The target is a DUF433 domain-containing protein from Microbulbifer.

Target sequence: MEYQPYIEVDPQRRGGKACIKGTRIAVADILEMLGDGMSFSEIIDDYPDLNSTKIRAALSYAAAQQRKGRAA

Starting nanobody, numbered sequentially rather than by an antibody scheme: QVQLVESGGGLVQVGGSLRLSCVVSGSIRRSFSAGWYRQAPGKRREMVADIKPLGDTSYAGSVKGRFTISRDNAKKTSYLQMNNVKPEDTGVYYCRLKDSGVYWGQGTQVTVSS

This is the structural model for those sequences.
């Protein structure tokens, strides 16, 4: 999916980590919660600024970053 | 089976401090919410403090600045530090845990005396 409308990088926020736009919730935070076994609905219950579209955007961003391989 | 056991309640004088503990037994997901609720006789159970999976905390306005929630994931324990207690803090305090389900402890009595 097109993740660009939902993801921002701000050097003044979270040390420049990719975050959901308008929040301090990093893509990495969402990956960790999913990796621990949280469902989308459980994540949204705890963080109502998120929705399924934003969570999928974080996944799409992470997938795109992974396809770049070892560039960094 | 997940079970929650509260401890640390008792009698405390106005202005004093108590620390409540909630030990989780059983298998729980590493990403979970923990919270503390309280209930006075004849009243509904109310939220006191909550800590979310990423460490965000929330407090009822009546306890903000006096109570602190924390957790130790290695010990599967959540804590409620109660400072500068007031008579209105009297009640039964319940710990709450949410991972895939919602779990409650049996409650521990806190009584604030003058």
């Amino acid at each position: 999916m097109e993740y660009q409308p939902y993801i921002e990088v701000d050097p003044q926020r979270r040390g420049g980590k990719a975050c959901i736009k308008g929040t301090r919730i990093a893509v990495a935070d969402i990956l960790e919660m999913l990796g621990d076994g949280m469902s989308f609905s459980e994540i949204i219950d705890d963080y109502p600024d998120l929705n399924s579209t934003k969570i999928r955007a974080a996944l799409s961003y992470a997938a795109a970053q992974q396809r770049k391989g070892r560039a960094a | 089976q997940v079970q929650l056991v509260e401890s640390g309640g008792g009698l405390v004088q106005v202005g004093g401090s108590l620390r409540l503990s909630c030990v989780v037994s059983g298998s729980i997901r590493r990403s979970f919410s923990a919270g503390w609720y309280r209930q006075a006789p004849g009243k509904r159970r109310e939220m006191v403090a909550d800590i979310k999976p990423l460490g965000d905390t929330s407090y009822a306005g009546s306890v903000k600045g006096r109570f602190t929630i924390s957790r130790d994931n290695a010990k599967k324990t959540s804590y409620l530090q109660m400072n500068n207690v007031k008579p209105e803090d009297t009640g039964v305090y319940y710990c709450r845990l949410k991972d895939s389900g919602v779990y409650w402890g049996q409650g521990t009595q806190v009584t604030v005396s003058s």

All structures and binding effects described here are computed predictions, not measurements.

## Position 99

What is your call on glycine in place of the binder's Asp99, in CDR3: keep, cut, or indifferent? Indifferent; predicted binding is about flat. Aspartate and glycine both merely graze the target's Glu42, so there seems little to lose. The starting design remains the incumbent, the best so far and the basis for the next mutant.

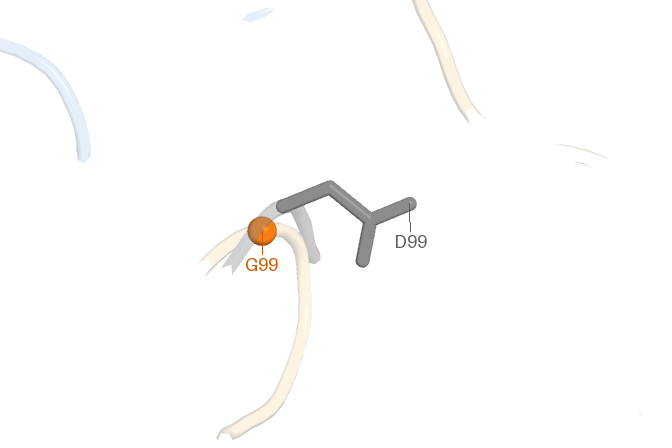
Glycine in place of Asp99, with old in gray and new in orange; target residues, otherwise blue, are too distant to appear. Throughout, dashed lines are the polar contacts of just the one model drawn; the discussion ignores those that don't recur across predictions.

## Positions 54 and 56

If arginine replaces Leu54 and leucine replaces Asp56 in CDR2, is the complex more or less stable? Less stable, by prediction. Arg54 forms a salt bridge with the target's Asp29, but Leu56 only rests against the target's Tyr47, where aspartate makes a hydrogen bond. The binder's Lys52 also loses its hydrogen bond to the backbone of target Asp46. The new charge pair apparently cannot cover these losses.

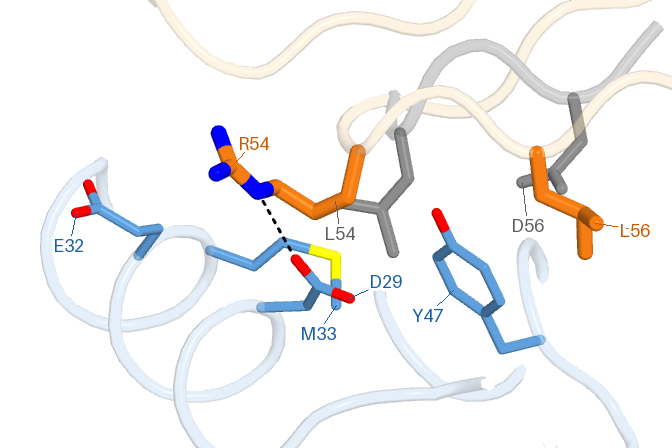
Arginine in place of Leu54 and leucine in place of Asp56, with target Asp29, Glu32, Met33 and Tyr47.

## Position 30

Does serine in place of Arg30, in CDR1, make this a weaker binder? No, predicted binding is essentially unchanged, and the incumbent stays. A salt bridge to the target's Glu32 gives way to a faint touch on its Asp36, suggesting that this bridge is worth little.

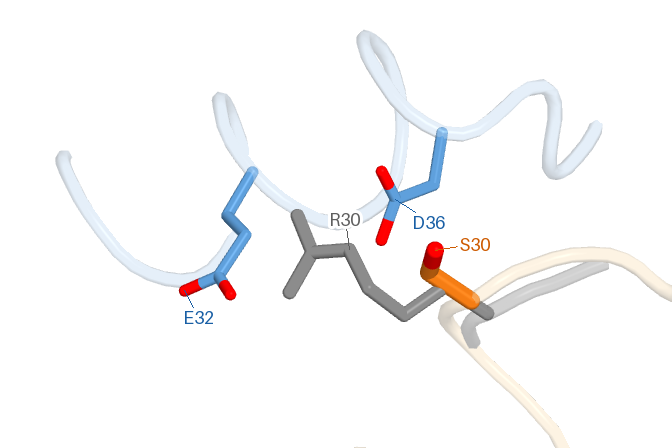
Serine in place of Arg30, with target Glu32 and Asp36.

## Position 33

Is binding lower or higher with arginine in place of Ser33 in CDR1? Higher, the prediction says, and this mutant becomes the incumbent. Serine's hydrogen bond to the target's Asp46 becomes a salt bridge, although the binder's Ser31 loses its packing against target Met38. A long, positively charged side chain plausibly suits this acidic stretch of helix.

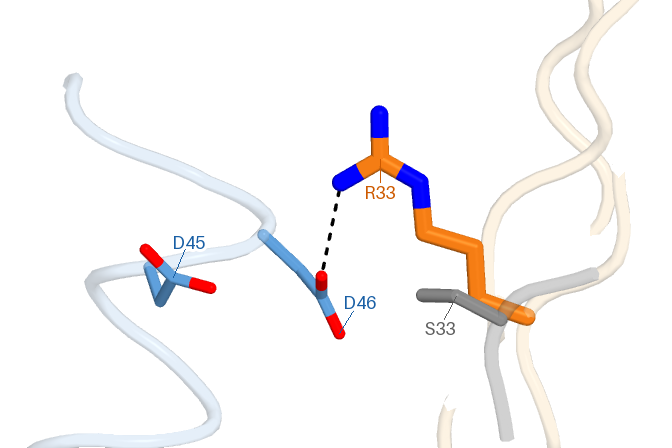
Arginine in place of Ser33, with target Asp45 and Asp46.

## Positions 29 and 31

Would you keep or cut threonine in place of both Arg29 and Ser31 in CDR1? Cut; predicted binding worsens sharply. Thr31 still hydrogen-bonds to the target's Asp36, but Thr29 gives up arginine's salt bridge to target Glu42 and its packing against Asp36 and Met38. That loss of reach and charge is the likelier cause, though the mutations are not separated.

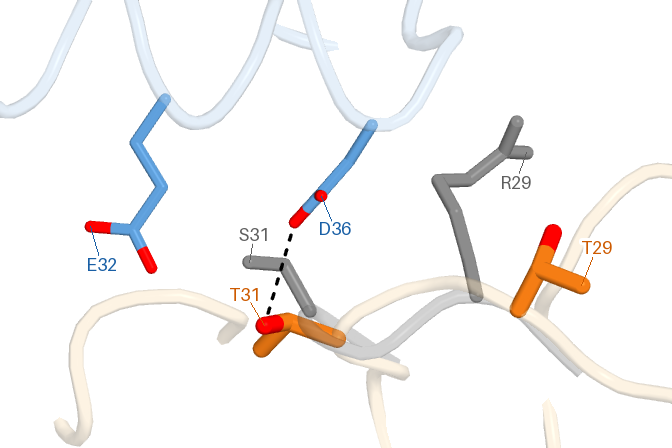
Threonine in place of Arg29 and Ser31, the old binder overlaid on the new pose, with target Glu32 and Asp36.

## Positions 54 and 98

With phenylalanine in place of Leu54 and arginine in place of CDR3's Lys98, is the complex more or less stable? Far less stable, as modelled. In the incumbent, Leu54 nestles against the target's Asp29, Met33 and Tyr47, while Lys98 pairs with its Asp45 and Asp46. The larger replacements may not fit, but the mutant cannot be placed reliably, so contacts cannot settle the cause.

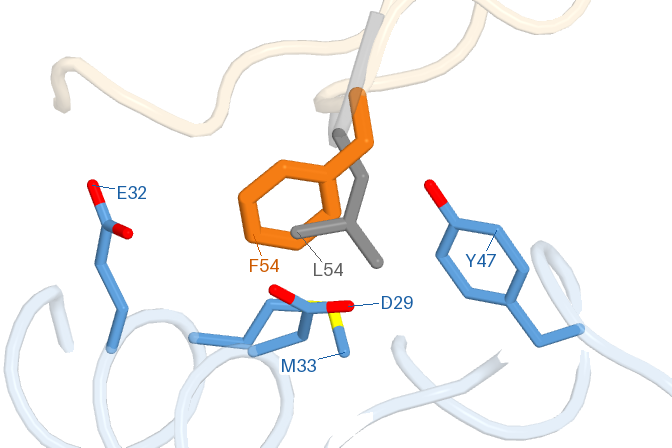
Phenylalanine in place of Leu54, with target Asp29, Glu32, Met33 and Tyr47.

## Positions 33 and 98

Do leucine in place of Arg33 and glutamate in place of Lys98 weaken the binder? Yes, it is predicted to be much weaker, and no dependable pose emerges. Both original residues form salt bridges with the target's Asp46, and Lys98 also with its Asp45. Removing two positive charges and adding a negative one probably turns attraction into repulsion.

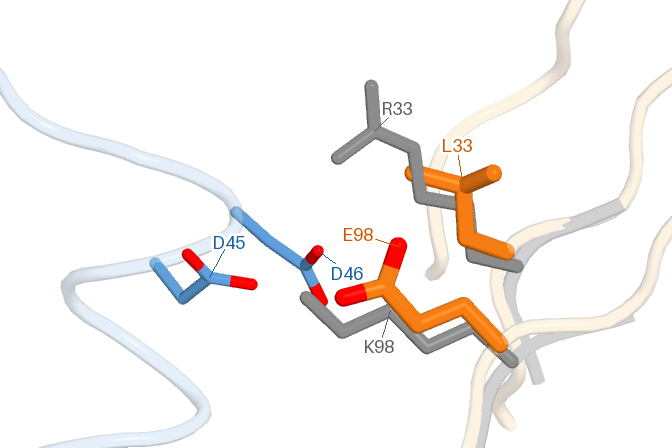
Leucine in place of Arg33 and glutamate in place of Lys98, overlaid on the earlier pose, with target Asp45 and Asp46.

## Methionine at 56

Is binding lower or higher after methionine replaces the binder's Asp56? Much lower, by prediction. Both side chains lie against the target's Tyr47, but only aspartate hydrogen-bonds to it. Nonpolar contact alone seems a poor substitute for a small carboxylate here.

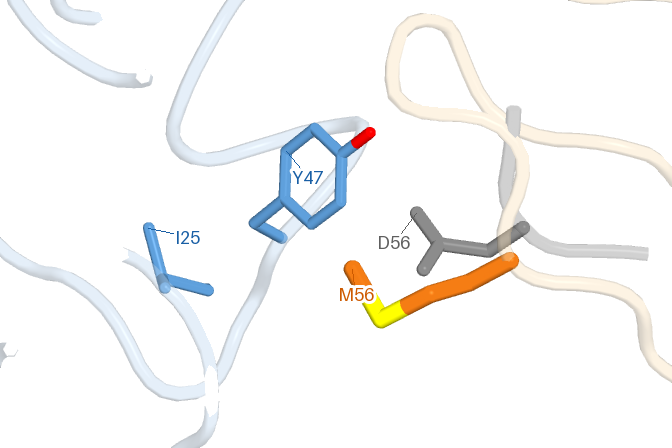
Methionine in place of Asp56, with target Ile25 and Tyr47.

## Positions 29 and 30

What about glutamine in place of Arg29 and lysine in place of Arg30: keep, cut, or indifferent? Cut; computed binding falls steeply. Gln29 holds on to the target's Met38 but loses the packing with Asp36 and the salt bridge to Glu42. Binder residue 30 only brushes target Asp36 before and after, so suspicion falls on position 29.

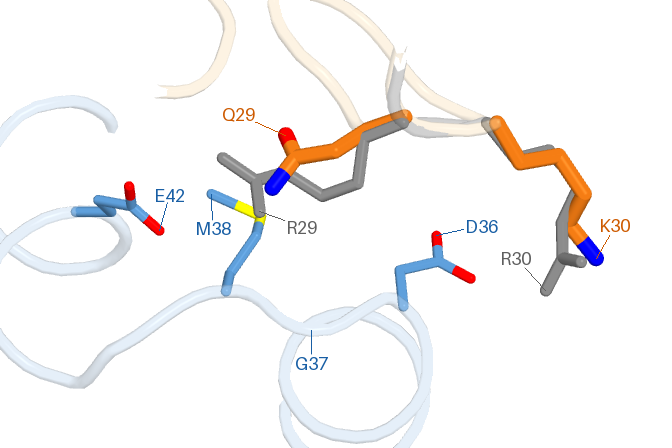
Glutamine in place of Arg29 and lysine in place of Arg30, with target Asp36, Gly37, Met38 and Glu42.

## Positions 30 and 53

If lysine replaces Arg30 and arginine replaces CDR2's Pro53, is the complex more or less stable? Much less stable, the prediction says. Lys30 gains packing and a backbone hydrogen bond with the target's Asp36, and Arg53 gains a salt bridge to its Asp46. However, proline's packing against target Asp46 and Tyr47 disappears. The snug, rigid ring may matter more than the added bonds, though this pair cannot prove it.

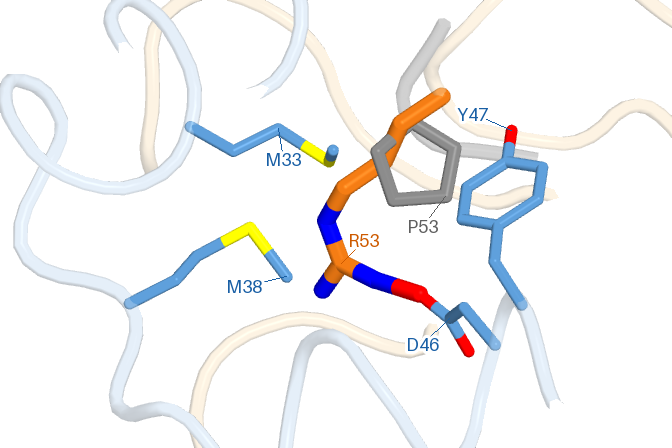
Arginine in place of Pro53, with target Met33, Met38, Asp46 and Tyr47.

## Position 29

Does tyrosine in place of Arg29 make a weaker binder? Yes, far weaker in the model. Tyrosine lies along the target's Asp36, Gly37, Met38 and Glu42, but offers Glu42 a hydrogen bond instead of a salt bridge. Threonine, glutamine and tyrosine all lack arginine's positive charge, which appears to be what this position needs.

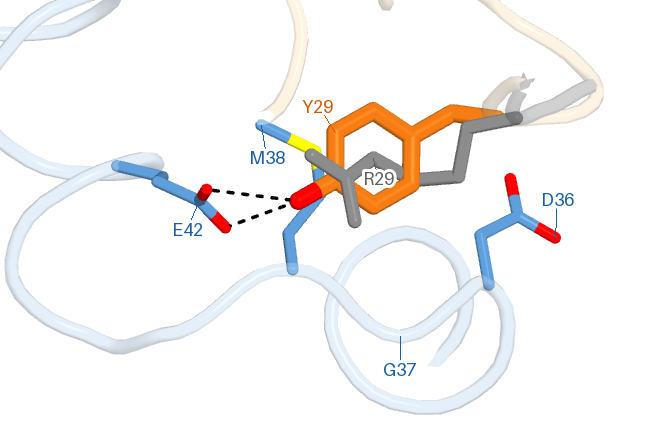
Tyrosine in place of Arg29, with target Asp36, Gly37, Met38 and Glu42.

## Positions 33 and 100

Is binding lower or higher with serine in place of Arg33 and arginine in place of CDR3's Ser100? Lower, as computed. Ser33 scarcely reaches the target's Asp46, so that salt bridge is gone. Residue 100 goes from grazing target Glu42 to a backbone hydrogen bond with it, but forms no salt bridge. Net charge is unchanged, suggesting that placement of the charge matters.

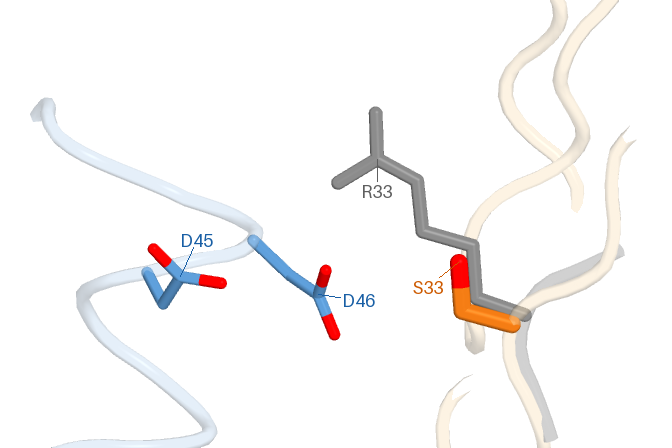
Serine in place of Arg33, with target Asp45 and Asp46.

## Tyrosine at 56

Is tyrosine in place of Asp56 one to keep or cut? Cut; predicted binding worsens greatly. Tyr56 leans on the target's Tyr47 but hydrogen-bonds to the backbone of its Arg24 instead. The binder's Lys52 also trades its hydrogen bond to the backbone of target Asp46 for simple packing. The original bonds seem more valuable than the new one.

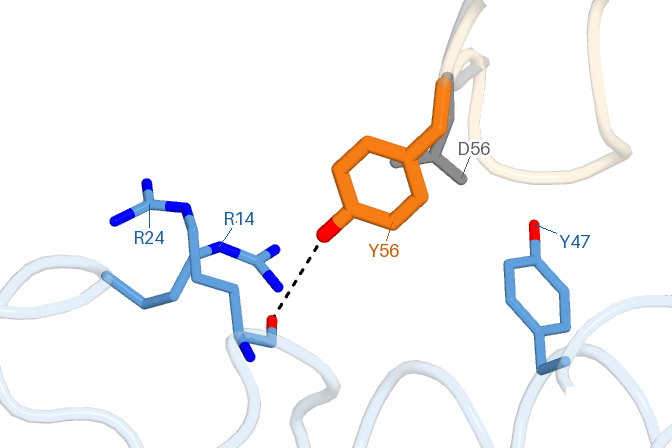
Tyrosine in place of Asp56, with target Arg14, Arg24 and Tyr47.

## Leucine at 56

If leucine alone goes in for Asp56, is the complex more or less stable? Far less stable, by prediction. No trustworthy pose is available to inspect, but leucine's side chain cannot reproduce aspartate's hydrogen bond to the target's Tyr47. That fits the other replacements here, and hints that Leu56 also hurts when paired with Arg54.

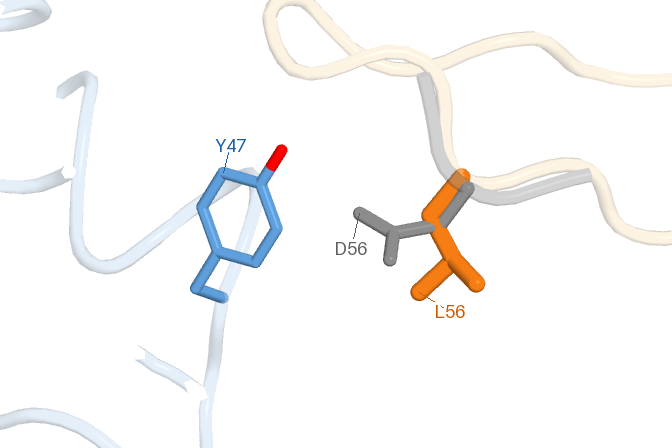
Leucine in place of Asp56, with target Tyr47.

## Position 54

Does valine in place of Leu54 weaken the binder? Yes, it is expected to bind more weakly. Valine keeps the packing against the target's Asp29, Met33 and Tyr47 and the backbone hydrogen bond to Tyr47, and the binder's Pro53 even gains contact with Met33. These contacts do not explain the decline; perhaps the shorter side chain fills the space less well.

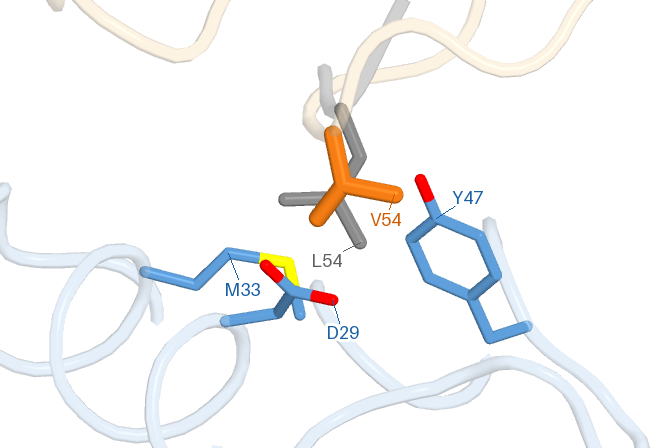
Valine in place of Leu54, with target Asp29, Met33 and Tyr47.

## Positions 52 and 99

Is binding lower or higher with arginine in place of CDR2's Lys52 and asparagine in place of Asp99? Higher, as predicted, and both mutations join Arg33 in the incumbent. Like lysine, Arg52 bonds to the backbone of target Asp46 and rests against Tyr47. Residue 99 loses its faint touch on target Glu42, while the binder's Ser100 gains a hydrogen bond there. Removing a negative charge near an acidic surface may help, but neither mutation can be credited alone.

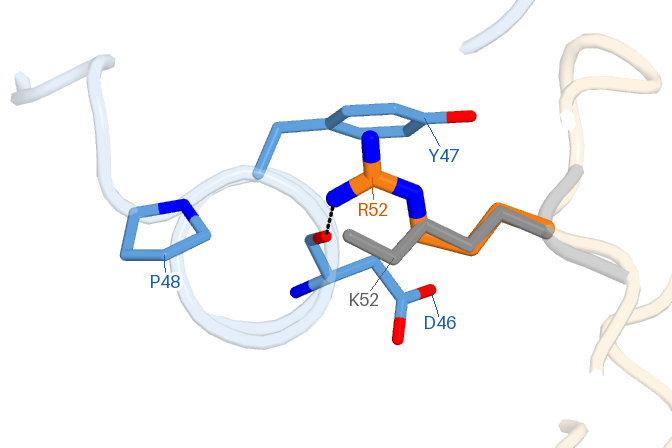
Arginine in place of Lys52, with target Asp46, Tyr47 and Pro48.

## Positions 31 and 32

What is your call on phenylalanine in place of Ser31 and threonine in place of Phe32, in CDR1? Keep; predicted binding improves, making this the incumbent. Phe31 retains the backbone hydrogen bond to the target's Asp36 and adds packing against its Glu32, Met33 and Asp36. Binder residue 32 has no lasting target contact in either form. Pro53 loses its packing with target Met38, and Ser100 its bond to target Glu42. The ring's coverage of the helix plausibly outweighs these losses, though Thr32 may contribute indirectly.

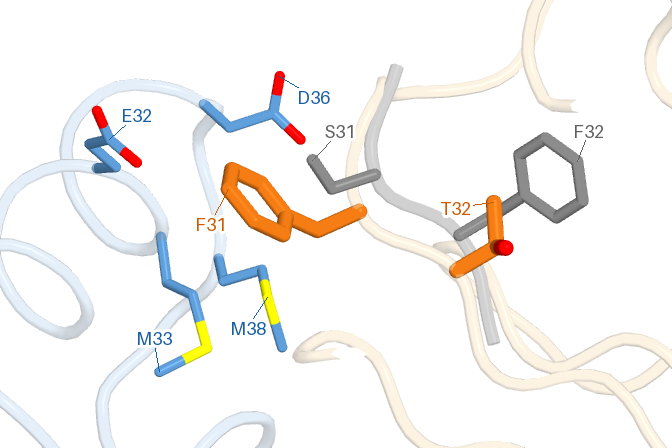
Phenylalanine in place of Ser31 and threonine in place of Phe32, with target Glu32, Met33, Asp36 and Met38.

## Positions 33 and 54

With lysine in place of Arg33 and isoleucine in place of Leu54, is the complex more or less stable? Far less stable, as modelled. The mutations preserve charge and hydrophobicity, but reshape the side chains that meet the target's Asp46 and its Asp29, Met33 and Tyr47 patch. Shape may therefore matter, but without a reliable pose the cause stays open.

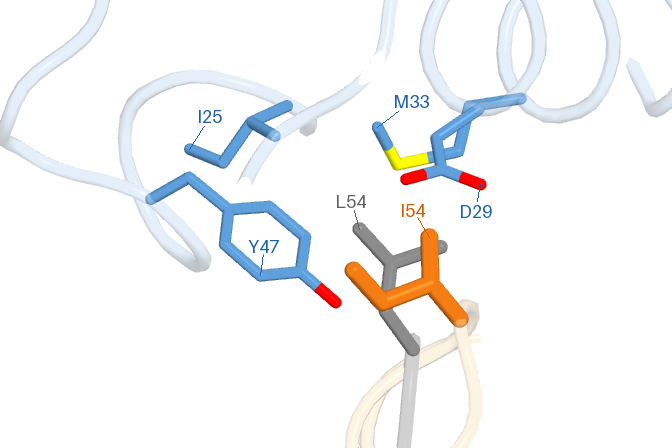
Isoleucine in place of Leu54, with target Ile25, Asp29, Met33 and Tyr47.

## What the predictions favor

The best design overall carries arginine in place of Ser33 and Lys52, asparagine in place of Asp99, phenylalanine in place of Ser31 and threonine in place of Phe32. It is predicted to bind far better than the starting nanobody, with a confidently modelled interface.

Final sequence: QVQLVESGGGLVQVGGSLRLSCVVSGSIRRFTRAGWYRQAPGKRREMVADIRPLGDTSYAGSVKGRFTISRDNAKKTSYLQMNNVKPEDTGVYYCRLKNSGVYWGQGTQVTVSS

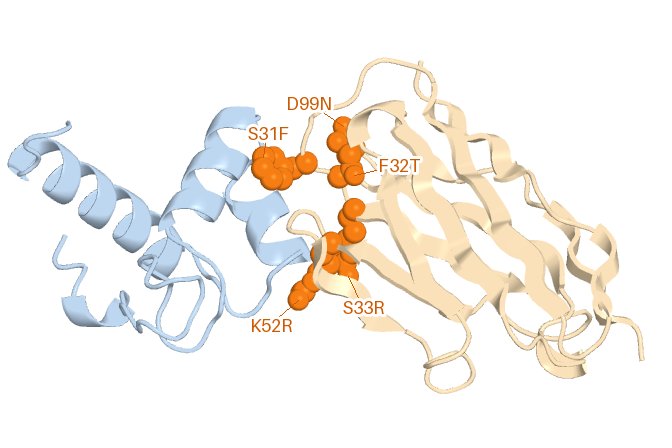
The final complex, with the target pale blue, the binder pale orange and side chains that differ from the start as orange spheres.

The predictions favor positive charges placed precisely against this acidic target: Arg29 facing the target's Glu42, Arg33 facing its Asp46, and Lys98 facing its Asp45 and Asp46. They also favor nonpolar packing, with Phe31 (tested only alongside Thr32) and Leu54 against the helix bearing target Met33, and Pro53 against target Asp46 and Tyr47. Hydrogen bonds complete the site, from Asp56 and the Leu54 backbone to target Tyr47, and from Arg52 (tested only alongside Asn99) to the backbone of target Asp46.

Binder positions 30 and 99 appear tolerant. The predictions argue against neutral residues at 29 or 33, nonpolar or aromatic ones at 56, and shortening Leu54. Paired mutations also cast doubt on an acid at 98, arginine at 53 and other replacements for Leu54, even those that add a salt bridge or look conservative.